The surface that this 69-residue minibinder covered on its target, a bacterial protein of the thiol-disulfide isomerase and thioredoxin family, was built from loops and helices. The loops offered a proline, a cysteine, a methionine and hydroxyl side chains, while the helices mixed positive charges with nonpolar residues. All structures and effects on binding described here were computed, not measured.

Target sequence: MKNVKVYGPGCKRCDTTADMVKETAARLGIAVEVEKVTDAKSIAMAGVMSTPGISIDGKLVHAGGLPEGSKLEGWLSA

Starting binder: SRRRFERVLRRLEEKVKLFPSVRNIRLLERYRAQGYKEIEESGGDEEVIEEAIVILLGLIEQIEDDANN

This is the structural model for those sequences.
């Protein structure tokens, strides 16, 4: 199981990103737990300079805008 | 709005002046540049500006917590 955090203040792009993670994991047969992190201090402490941000198992893999689907697949498969 | 982003940015700048570690100075430089870039690329989209403000507020809180501990 991978722990995925989506960072952002509850914007539409953040919701879309969380949905993309869930849909991609389902297609790949990968078990995930997705958490939305909206707290400003938590976002800053994670090193997220631009939202939405994505971390997988504590590693920040993406920040800034919607992720590309192919990159998201790569991050989840790694 | 952009004016509110700049007001919060000034707060962050003042905090970094009070606690001028290499880490804090680097964070200010990187986040200031990123915030302006995203606001400009969006054409002043209010959601983008609000996101940039939240990021700066998080840094201010982080610096304040470090200073108080």
């Amino acid at each position: 199981m991978k722990n995925v955090k989506v960072y952002g203040p509850g914007c539409k792009r953040c919701d879309t990103t969380a949905d993309m993670v869930k849909e991609t994991a389902a297609r790949l047969g990968i078990a995930v737990e997705v958490e939305k992190v909206t707290d400003a201090k938590s976002i800053a402490m994670a090193g997220v300079m631009s939202t939405p941000g994505i971390s997988i198992d504590g590693k920040l893999v993406h920040a800034g805008g919607l992720p590309e689907g192919s990159k998201l697949e790569g991050w989840l498969s790694a | 709005s952009r004016r509110r982003f700049e007001r919060v940015l000034r707060r962050l700048e003042e905090k970094v002046k009070l606690f001028p570690s290499v880490r804090n100075i680097r964070l200010l430089e990187r986040y200031r540049a990123q915030g302006y870039k995203e606001i400009e690329e969006s054409g002043g989209d209010e959601e983008v500006i609000e996101e940039a403000i939240v990021i700066l507020l998080g840094l201010i809180e982080q610096i304040e917590d470090d200073a108080n501990n």

From the binder's second helix, R30, Y31 and Q34 gathered around target M49, and E38 reached target S50. Its third helix ran from E47, beside target K12, to D65, beside target K41. Each variant was built on the template, meaning the best design up to that point.

## Variant 1: V54E

V54E was predicted to weaken binding. The valine, midway along the third helix, had rested against target P9 and A40. The variant could not be placed reliably on the target, plausibly because a charged side chain suits this nonpolar patch poorly.

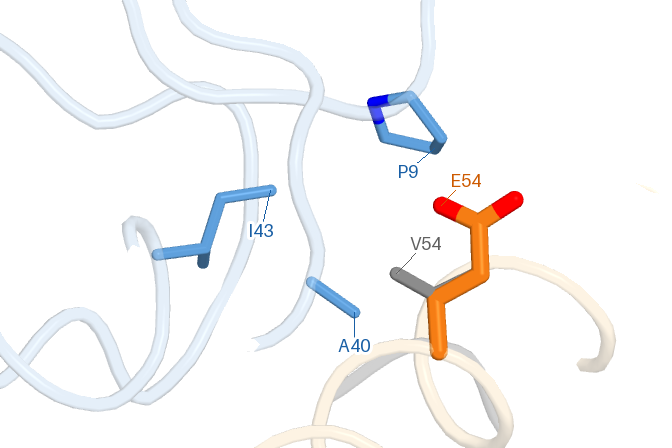
V54E laid onto the template's pose, with the old side chain in gray, the new one in orange, and target P9, A40 and I43 in blue. The close-ups each come from a single predicted structure, whose polar contacts are dashed; the text follows the consensus of the predictions, so the two can differ.

## Variant 2: E50R

E50R was predicted to be tolerated. This third-helix glutamate had no lasting contact with the target, whereas arginine formed a hydrogen bond to the backbone of target P9. The added bond brought no clear benefit, and the template stayed as it was.

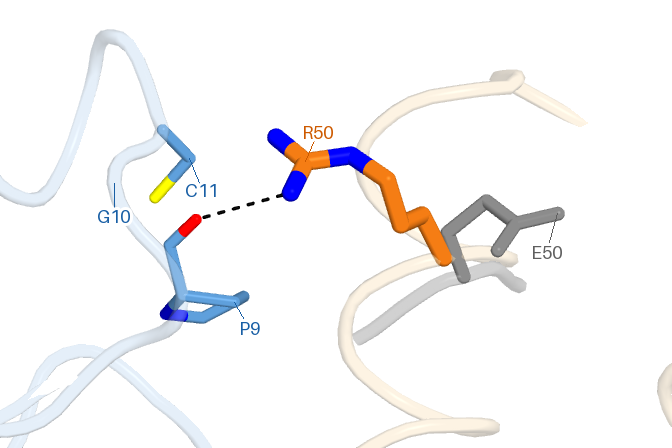
E50R with target P9, G10 and C11.

## Variant 3: R30E

With R30E, predicted binding was essentially unchanged, and the swap was not kept. Arginine had lain against target M49, which glutamate only grazed. Neither that contact nor the positive charge seemed to matter much.

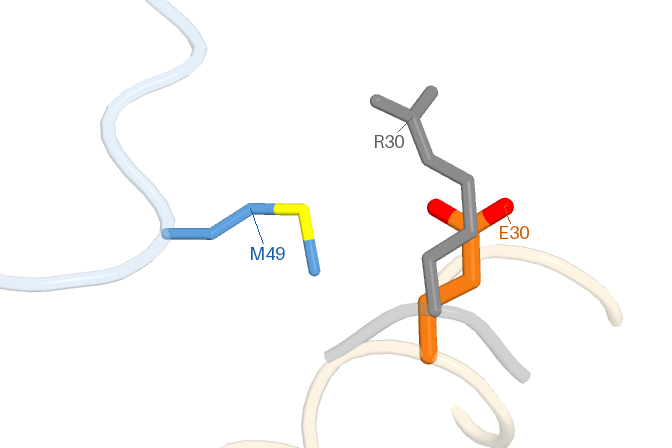
R30E beside target M49.

## Variant 4: Y31A

Y31A was predicted to strengthen binding, and this variant became the template. Alanine gave up most of the tyrosine's contact with target M49. Binder Q34 shifted from target M49 to S50, and binder I55 lost contact with that serine. The ring may have crowded this loop, so that trimming it allowed a better fit.

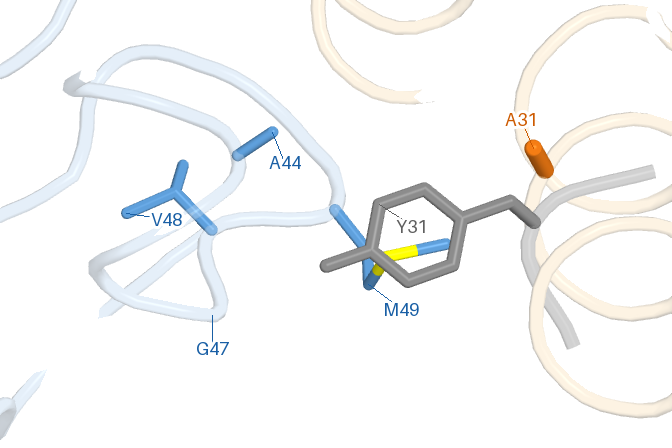
Y31A with target A44, G47, V48 and M49.

## Variant 5: I55K

Predicted binding was far weaker with I55K. The isoleucine had reached from the third helix to target M49, and with lysine no dependable bound arrangement emerged. Burying a charge beside the methionine was probably costly.

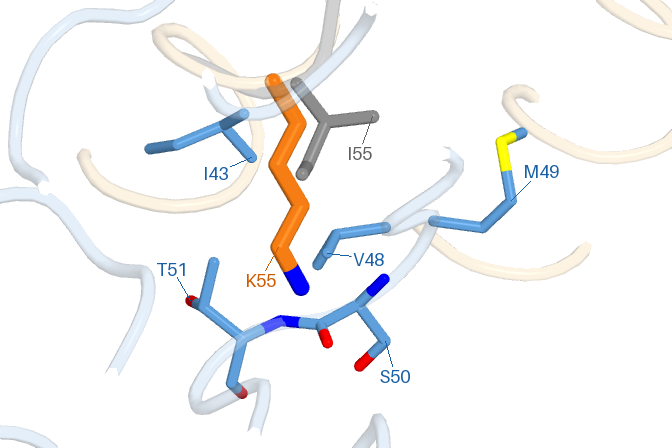
I55K laid onto the template's pose, with target I43, V48, M49, S50 and T51.

## Variant 6: I55W

I55W was predicted to be severely damaging. Tryptophan is hydrophobic, like the isoleucine that had touched target M49, yet the binder's placement became uncertain. Together with the lysine result, this suggested a site sensitive to both size and polarity.

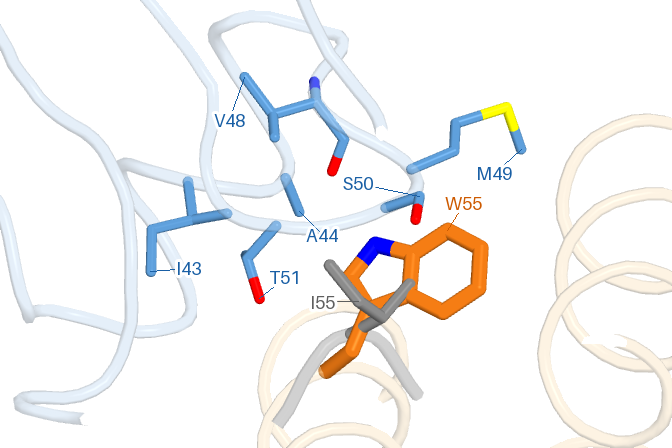
I55W with target I43, A44, V48, M49, S50 and T51.

## Variant 7: D65Y

D65Y left predicted binding about the same and was not adopted. The aspartate had formed a salt bridge with target K41, which tyrosine merely brushed. Salt bridges at the rim of an interface often add little because water competes for both charges, and that may have applied here.

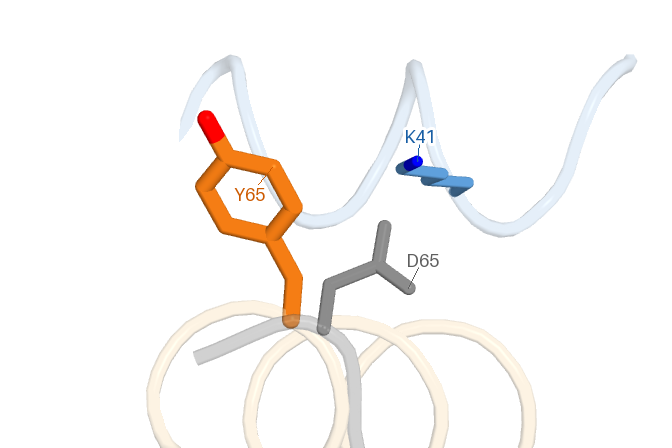
D65Y beside target K41.

## Variant 8: E47K

E47K was predicted to be damaging. Glutamate had nestled against target C11 and K12 and hydrogen-bonded to the K12 backbone. Lysine held none of these contacts, perhaps repelled by target K12 and R13. New contacts from binder L59 to target A44 and from binder Q62 to target M45 did not compensate.

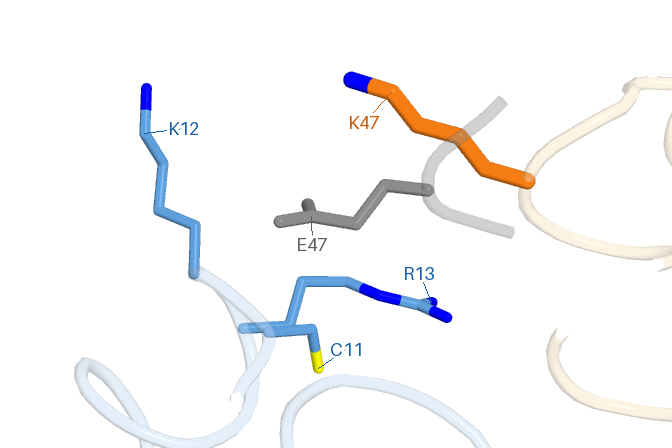
E47K with target C11, K12 and R13.

## Variant 9: G58I

G58I was predicted to weaken binding greatly. The glycine had just skimmed target A40, K41 and A44, and isoleucine left no convincing model of the complex. The third helix probably passed too close to the target here to admit a branched side chain.

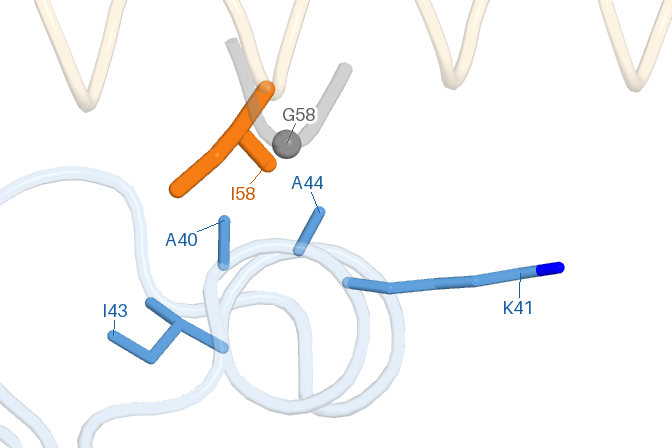
G58I with target A40, K41, I43 and A44.

## Variant 10: R30W

With R30W, predicted binding was much weaker. Arginine had leaned on target M49, but the tryptophan variant found no reliable position on the target. Since glutamate had been tolerated here, the rigid, bulky ring was a likelier cause than the loss of arginine.

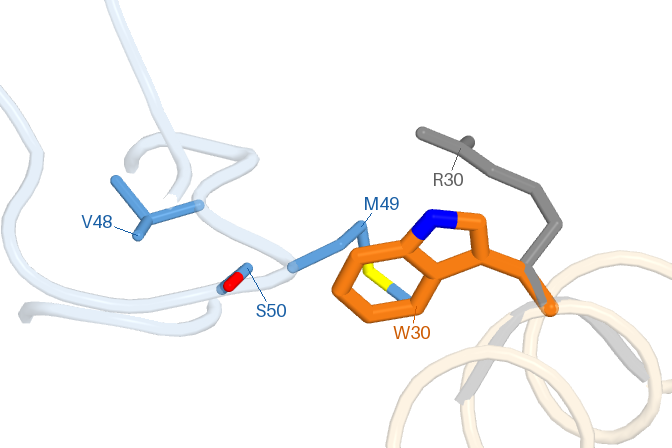
R30W laid onto the template's pose, with target V48, M49 and S50.

## Variant 11: E61L

E61L was predicted to be advantageous and was carried forward. On the third helix, both the old and new side chains lay against target K41, so the contacts alone did not explain the gain. The glutamate had made no salt bridge, and leucine may have better matched the hydrocarbon stem of the lysine.

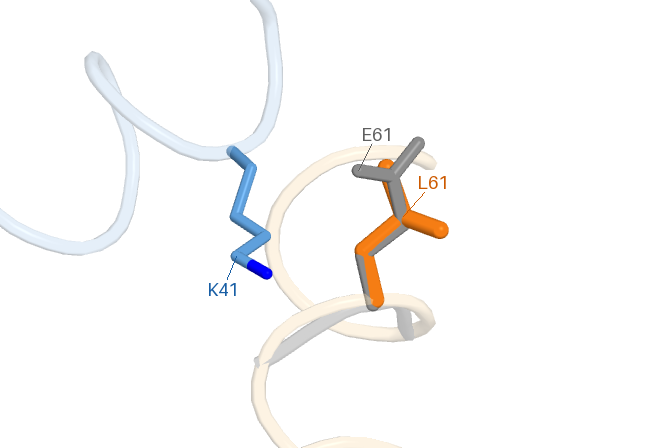
E61L beside target K41.

## Variant 12: E47S+L59S

The paired swaps E47S+L59S were predicted to weaken binding. Binder S47 kept the hydrogen bond to the target K12 backbone but lost the packing against target C11 and K12. Binder S59 gave up the leucine's faint contact with target A44 and M49. Binder R30 and D65 also stopped packing against target M49 and K41, respectively. Neither swap was tried alone, so the loss could not be assigned to either.

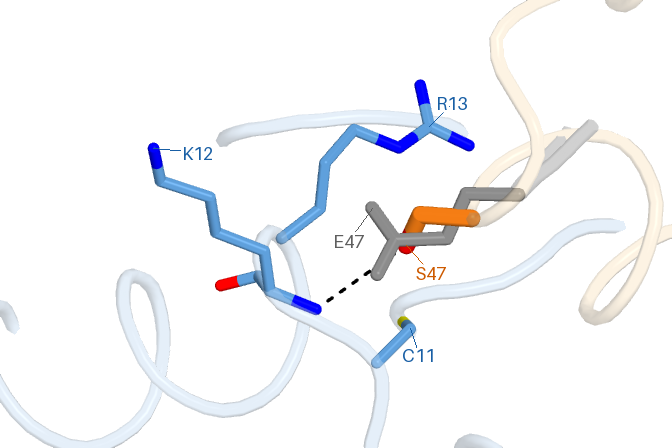
E47S with target C11, K12 and R13.

## Variant 13: E38D

Predicted binding was stronger with E38D, which entered the template. Aspartate preserved the hydrogen bond to target S50 with a side chain one carbon shorter. Binder I55 gained contact with target V48, and binder L59 with target M49, suggesting that the shorter link let the loop settle closer.

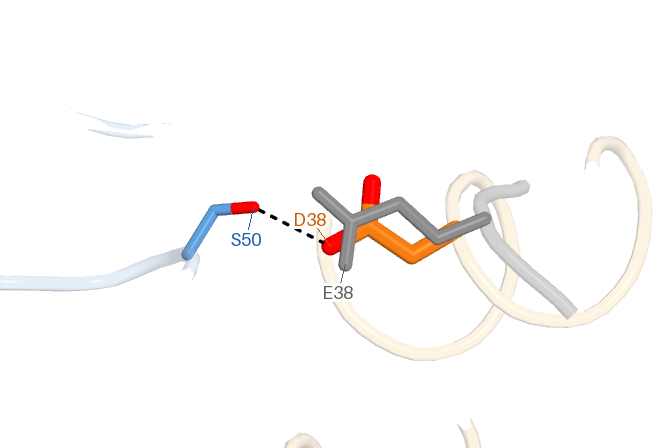
E38D beside target S50.

## Variant 14: Q34I+D65S

Together, Q34I+D65S were predicted to strengthen binding, and both were kept. Glutamine had by then touched target M49 and S50, while isoleucine touched only the methionine. Serine replaced the salt bridge to target K41 with a hydrogen bond, and the contacts just gained by binder I55 and L59 disappeared. A nonpolar partner for the methionine may have helped, but the two swaps were never separated.

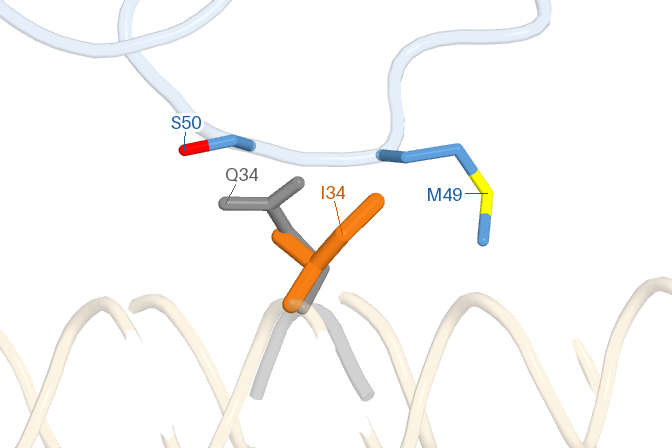
Q34I with target M49 and S50.

## Variant 15: E51Q

Predicted binding was weaker with E51Q. This third-helix glutamate had sat against target P9 and C11, hydrogen-bonded to target T51 and formed a salt bridge with target R13. Glutamine kept all these partners but offered the arginine only a neutral hydrogen bond. With shape nearly unchanged, the missing charge was the likely cause.

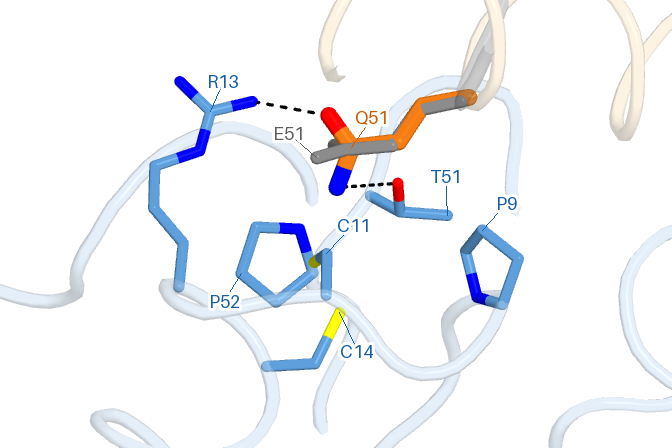
E51Q with target P9, C11, R13, C14, T51 and P52.

## Variant 16: D38A

D38A was predicted to be highly damaging. Alanine could not supply the hydrogen bond to target S50. Binder I34 also lost target M49 and binder Q62 lost target M45, although binder L27 picked up the first of these methionines. The aspartate's bond appeared to help align the wider interface.

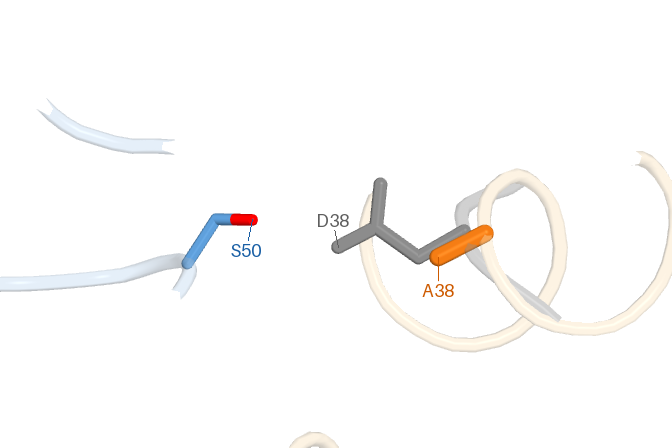
D38A beside target S50.

## Variant 17: E51K

E51K was predicted to weaken binding sharply. No trustworthy placement was found once lysine replaced the glutamate that had engaged target P9, C11, R13 and T51. Reversing the charge cost more than neutralizing it, consistent with repulsion from the arginine.

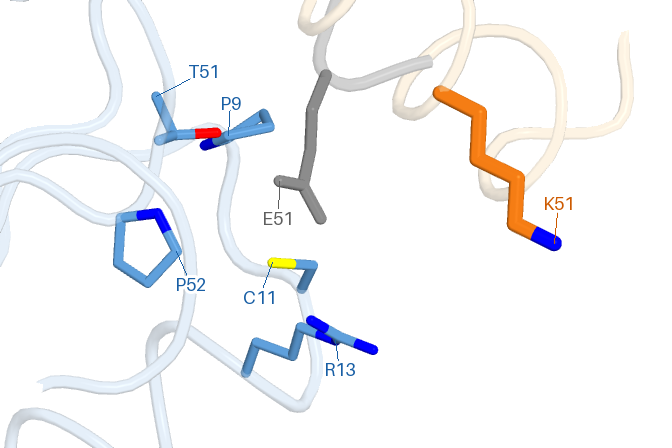
E51K with target P9, C11, R13, T51 and P52.

## What the predictions favored

The best design carried Y31A+Q34I+E38D+E61L+D65S. Its interface was modelled with confidence, and its predicted binding was far stronger than that of the starting binder.

Final binder: SRRRFERVLRRLEEKVKLFPSVRNIRLLERARAIGYKDIEESGGDEEVIEEAIVILLGLILQIESDANN

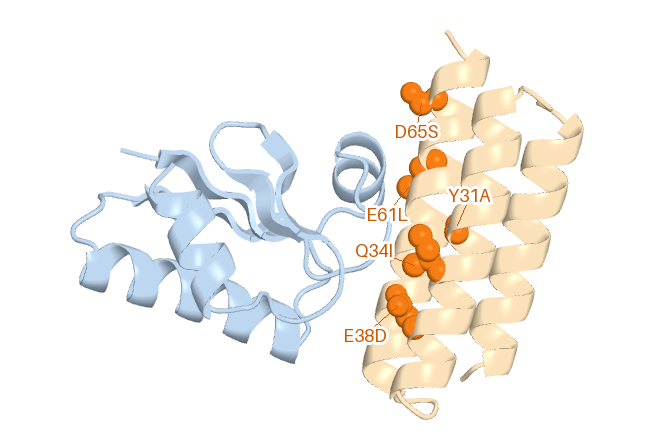
The whole final complex, with the target in pale blue, the binder in pale orange, and side chains that differ from the start as orange spheres.

The predictions favored three acidic anchors on the binder: glutamate at 51 for target R13 and T51, glutamate at 47 for target C11 and K12, and aspartate at 38 for target S50. Lysine at 47 or 51 was disfavored, as were glutamine at 51 and alanine at 38.

Around these anchors, they favored modestly sized nonpolar side chains: binder V54 against target P9 and A40, binder I55 and possibly I34 against target M49, and binder L61 along target K41. Binder positions 50 and 65 were more forgiving. The target also appeared to need room, with alanine preferred at binder position 31 and glycine at 58. The changes to avoid in this part of the binder were charge at 54 or 55 and added bulk at 30, 55 or 58.